# Fitting a nanobody to a helical surface

How does a binder cover a surface made largely of aromatic and aliphatic side chains? Burying such groups away from water is favorable, but the shapes must match, and polar groups buried with them need partners. That is the problem posed by this site on a helix-turn-helix domain-containing protein from Brevibacillus.

Target sequence: MQKEISSTITTEERPFYVILEQAKQGDTAALEQVLEHLEPYMKYLANYINMPREDSIQEMKVKFIEILKNNGHL

Starting nanobody: EVQLVESGGGLVQPGGSLTLSCAASGFTLPSFLLAWYRQAPGKKRELVAFIPFFGLPLYMDSVKGRFTISRDNAKNSVYLQMNSLRAEDTAVYYCAAFNPDLGLASWGQGTLVTVSS

In silico complex, binder last:
């Protein structure tokens, strides 16, 4: 079994991989969980987007939903 | 010891292409979100694109369809392929890595991209 060098980025290692695949297939609850995992990253990135913080976070969420729909069988 | 080193910038004509590279040392990238930012003279640093640890890159509207971010965890590197370059893409480009538990790894010194006829 190969050792993973990068350990956890989130608090939910195994469920996240499954959740991500479910979100790609159109599962709305799984999509919300993926967005929750990304929220700390989006909050950090919002400091570097030229728009109000809440608007930039919402815009990133919308773009991510679009990306997931295009990469999954939606 | 933690470093991010950008390279690949240069002078290019409008419509041209460049590939930027960012190599990480002192840490491994798989647990980090990776991003490219740029700063034009007299302007704030702005996000260009980012890629989470699981892939699925996201682009700001100003570069969507022209730029492609990718990561190679085996080489501990992230890339930005820039096509159809425009004068407004002229900036110093920075690579960044962020992990919410560990914080921002670092900013590199940047690599200058000049798009000029």

All structures and binding changes here come from computation, and none has been observed experimentally. Each step makes one or more replacements in the reference, the best design so far. Numbering is sequential along each chain and follows no antibody scheme.

## 1. F50->N and P100->L

The binder bearing F50->N and P100->L is predicted to fall far below the reference. In CDR2, F50 lies against target L45 and M60, while P100 in CDR3 rests on target P40 and Y41. The variant has no reliable pose. Putting an amide on a nonpolar patch is a plausible cost, but the two effects cannot be separated.

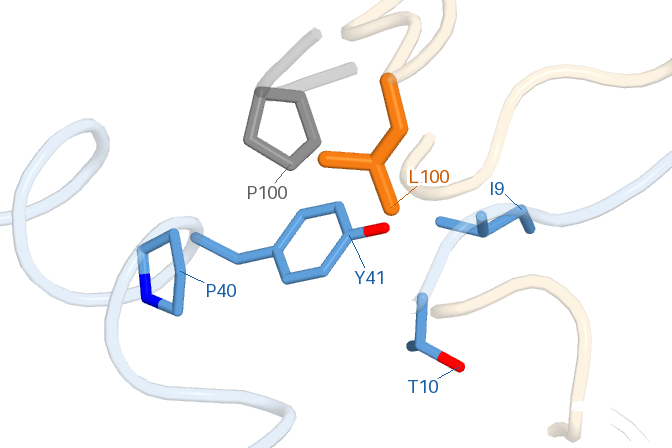
P100->L near target P40 and Y41, overlaid on the earlier pose, with the old side chain gray, the new one orange and target residues blue. Here and below, any dashes link polar atoms that lie close in one sampled model; a bond that most other predictions lack is treated as absent in the text.

## 2. L56->Y and F98->W

For L56->Y with F98->W, predicted affinity declines from the reference. L56 in CDR2 meets target I67, L68 and N71, and F98 in CDR3 meets target Y44. Both replacements add bulk at existing contacts, so either might cause crowding, although the new geometry is uncertain.

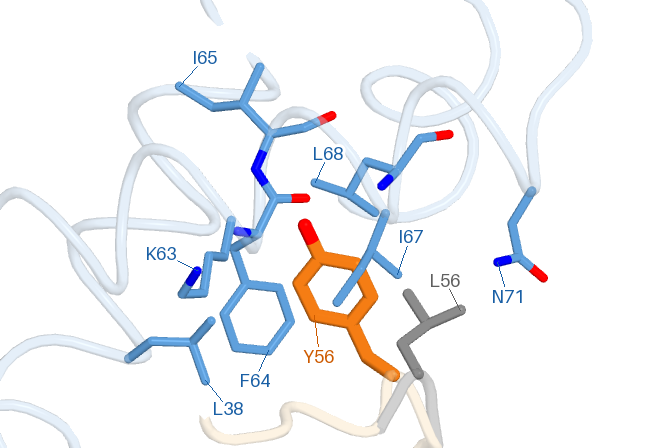
L56->Y, overlaid on the earlier pose, near target I67, L68 and N71.

## 3. P57->L

The P57->L variant is expected to bind much less strongly. This CDR2 proline only grazes target I67, and the variant cannot be placed confidently, so contacts do not explain the loss. Proline restricts the backbone and may help position the binder's neighboring L56 and L58.

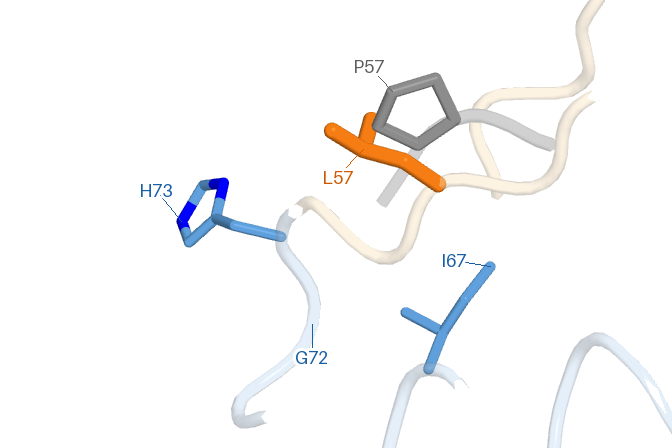
P57->L with target I67, G72 and H73.

## 4. N99->W

The binder bearing N99->W is computed to underperform the reference by a wide margin. N99 in CDR3 makes marginal contact with target Y41, too little to account for this. No dependable pose emerges; perhaps the large indole disturbs the loop.

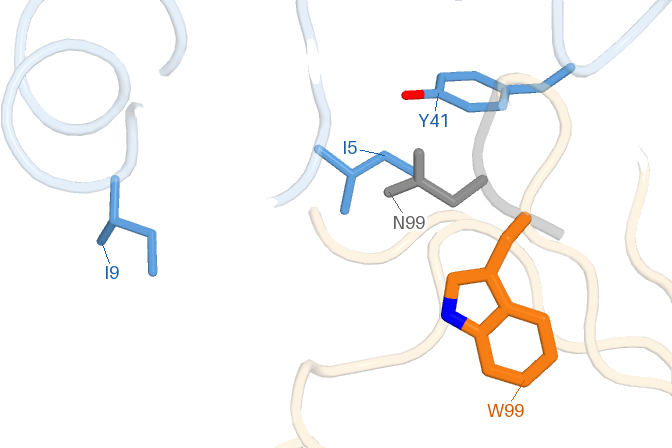
N99->W with target I5, I9 and Y41.

## 5. P30->S and P52->I

With P30->S and P52->I, modelled affinity drops below the reference. P30 in CDR1 has no lasting target contact, whereas P52 in CDR2 sits against target L38. The variant's placement is unresolved. Removing either proline could alter a loop, so neither replacement alone takes the blame.

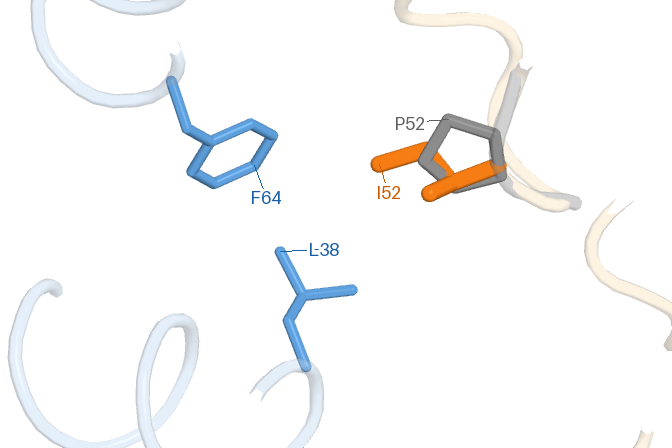
P52->I with target L38 and F64.

## 6. L58->K

The L58->K variant is predicted to bind far more weakly. L58 in CDR2 nestles among target M60, K63, F64 and I67. Lysine would bring a positive charge into mostly nonpolar surroundings, near another lysine. That is a likely penalty, though there is no trustworthy pose to confirm it.

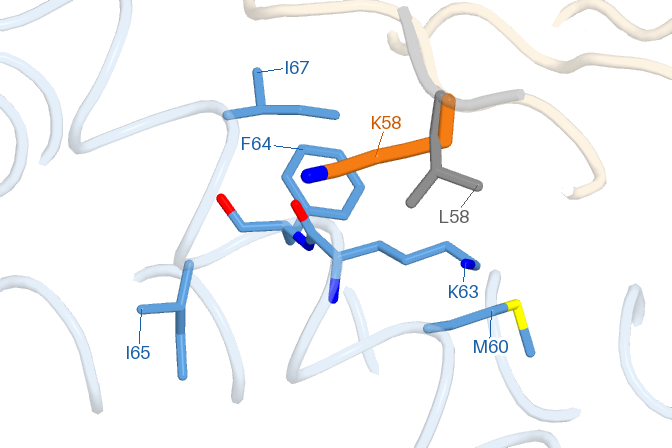
L58->K, overlaid on the earlier pose, among target M60, K63, F64 and I67.

## 7. F98->R

The binder bearing F98->R is expected to perform far worse than the reference. The phenyl ring in CDR3 lies against target Y44, while the arginine variant has no settled pose. Since the variant containing tryptophan here also declines, phenylalanine may suit this spot in both size and neutrality.

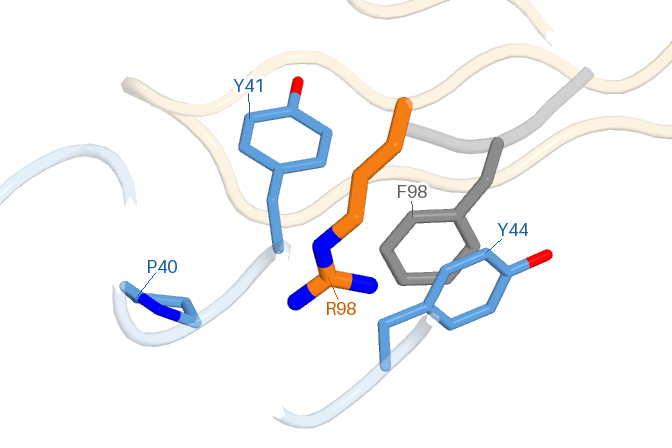
F98->R with target P40, Y41 and Y44.

## 8. L29->V and P30->S

For L29->V with P30->S, predicted affinity improves over the reference, and both are carried forward. Neither CDR1 position touches the target steadily before or after, and binder P52 loosens its contact with target L38. The contacts therefore do not explain the gain. A change in loop shape is possible, from either replacement or both.

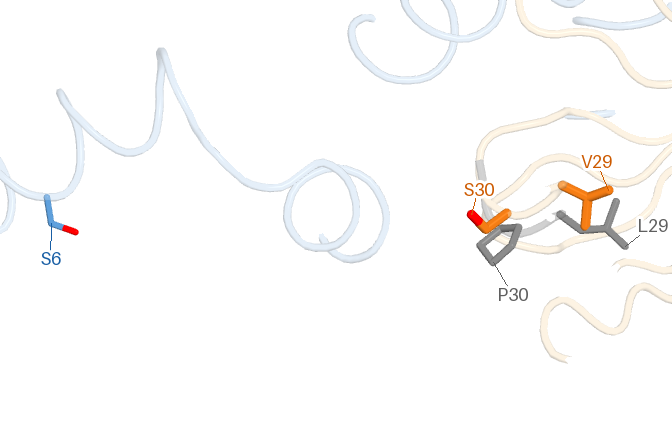
L29->V and P30->S with target S6.

## 9. D101->Y

The D101->Y variant is computed to bind much less strongly. D101 in CDR3 just brushes target Y41, and the tyrosine variant cannot be positioned reliably, leaving the cause unclear. As in step 4, a nearby target ring is no guarantee that adding an aromatic group helps.

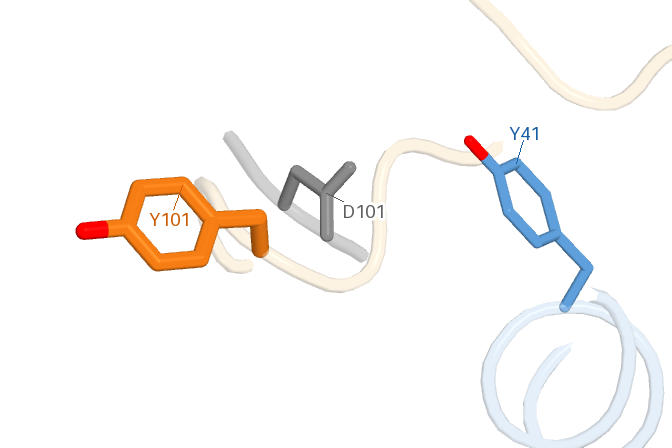
D101->Y, overlaid on the earlier pose, beside target Y41.

## 10. P52->F

The binder bearing P52->F is predicted to outperform the reference and takes its place. Proline at this CDR2 position hardly reaches target L38 and F64, whereas phenylalanine presses against both. Binder F53 also gains contact with target Y41. The larger ring probably fills nonpolar space that proline leaves open.

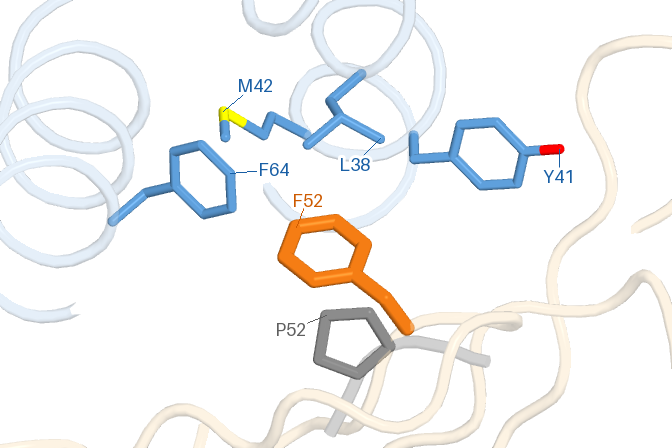
P52->F with target L38, Y41, M42 and F64.

## 11. L33->Y and F54->L

With L33->Y and F54->L, modelled affinity falls steeply from the reference. L33 in CDR1 touches target Y41 and L45, and F54 in CDR2 sits among target F16, Y17, L20, L38 and F64. Tyrosine might crowd the first site, or leucine might underfill the second. With paired replacements and an uncertain pose, both explanations stay open.

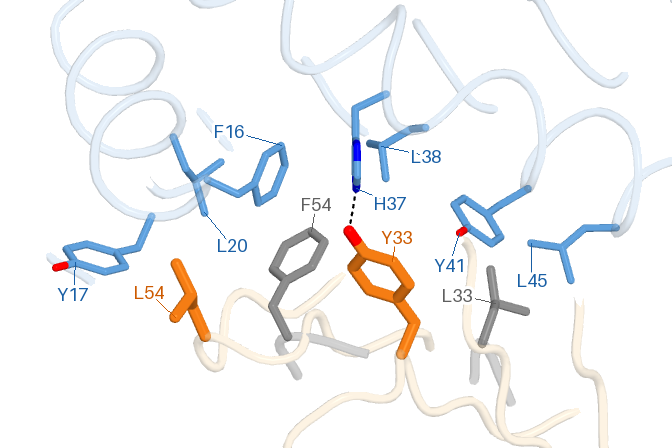
L33->Y and F54->L with target F16, L20, L38, Y41 and L45.

## 12. F52->I

The F52->I variant is expected to bind far less strongly. It gives up the ring that contacts target L38 and F64, and no convincing pose results. Hydrophobicity alone seems insufficient here: isoleucine is shorter than phenylalanine and branches close to the backbone, so it probably cannot fill the same space.

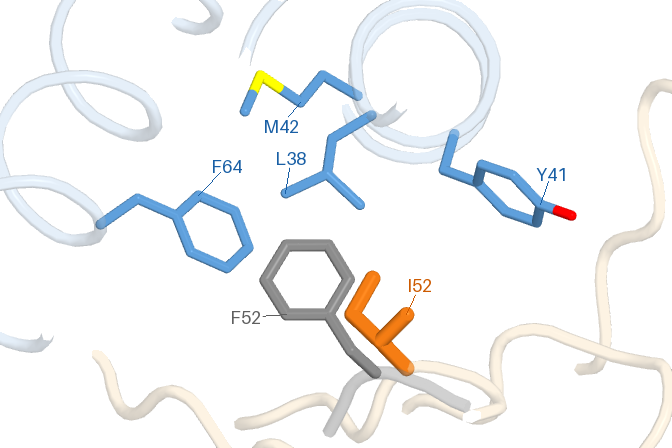
F52->I with target L38, Y41, M42 and F64.

## 13. A105->G

The binder bearing A105->G is predicted to perform like the reference, which keeps alanine. A105 in CDR3 touches target Y44 and Y48, while glycine holds neither contact. Elsewhere, binder F98 gains target Y41 and binder P100 loses target Y44. Either the methyl group contributes little or the shifted contacts compensate.

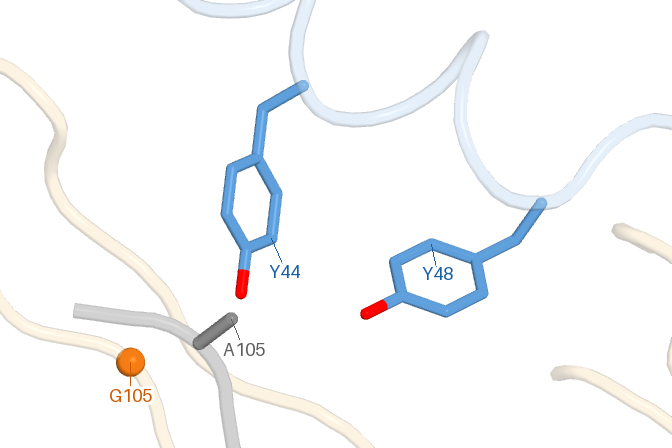
A105->G with target Y44 and Y48.

## 14. A105->E

For A105->E, computed affinity rises above the reference, and the replacement is retained. Like alanine, glutamate lies against target Y44 and Y48, but it adds a hydrogen bond to Y48. Tyrosine offers both a ring and a hydroxyl, so a short carbon chain ending in an acceptor plausibly suits it.

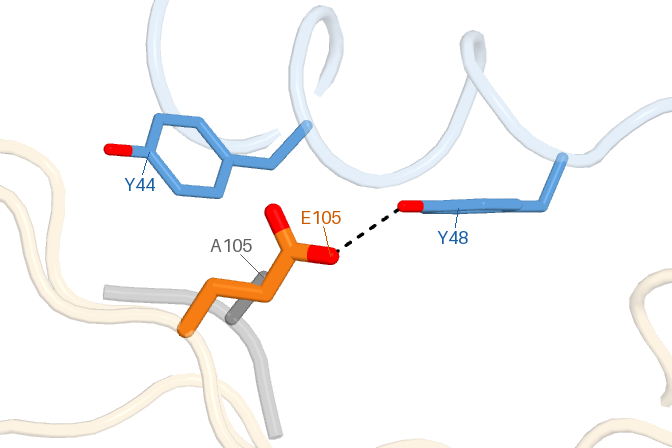
A105->E with target Y44 and Y48.

## 15. E105->D

The E105->D variant is predicted to bind less strongly, so glutamate stays. Aspartate touches target Y44 and forms a hydrogen bond there, but loses both the packing and the hydrogen bond with target Y48. The charge is unchanged, which suggests that the reach of one extra methylene matters.

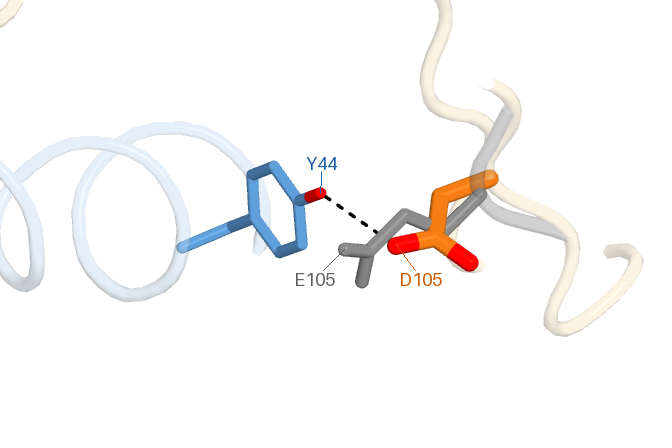
E105->D beside target Y44, with the old binder overlaid on the new pose.

## 16. F53->I

The binder bearing F53->I is modelled as far weaker than the reference, which remains unchanged. F53 in CDR2 spans target F16, L38 and Y41. The variant's arrangement is uncertain, but a compact branched side chain probably cannot bridge these residues as a flat ring does.

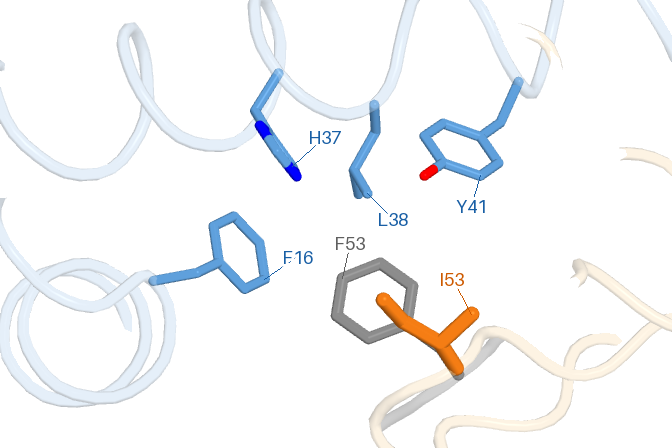
F53->I with target F16, H37, L38 and Y41.

## What this target wants from a binder

The best design combines L29->V, P30->S, P52->F and A105->E. It has a confidently modelled interface and is predicted to bind far better than the start.

Final sequence: EVQLVESGGGLVQPGGSLTLSCAASGFTVSSFLLAWYRQAPGKKRELVAFIFFFGLPLYMDSVKGRFTISRDNAKNSVYLQMNSLRAEDTAVYYCAAFNPDLGLESWGQGTLVTVSS

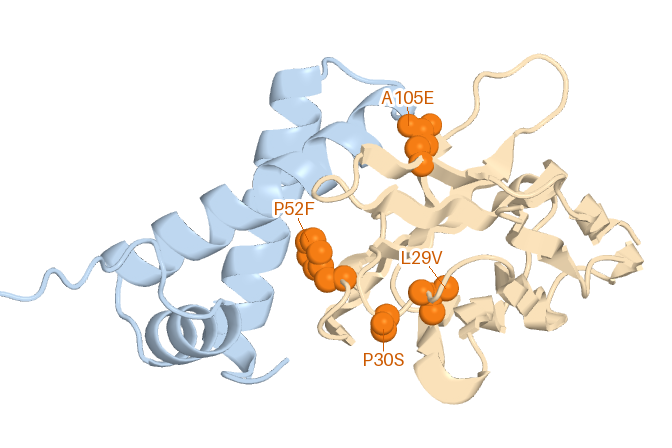
The whole final complex, with the target pale blue, the binder pale orange and side chains that differ from the start as orange spheres.

The predictions favor a broad hydrophobic CDR2. Its rings at 52, 53 and 54 together cover target F16, L20, L38, Y41 and F64, its leucines at 56 and 58 meet target F64 and I67, and its F50 covers target L45 and M60. Single replacements support F52, F53 and L58 most directly.

In CDR3, they favor phenylalanine at 98 against target Y44, and glutamate at 105, long enough to hydrogen-bond to target Y48. Binder L33 and P100 extend the contact surface, as do the untested framework residues Y37, L47 and W107, while binder D61 forms a salt bridge with target K63. In CDR1, V29 and S30 are favored as a pair despite making no steady contact.

The predictions argue against positive charge at binder positions 58 and 98, isoleucine in place of the rings at 52 and 53, and bulkier replacements at P57, N99 and D101, even though those residues scarcely meet the target.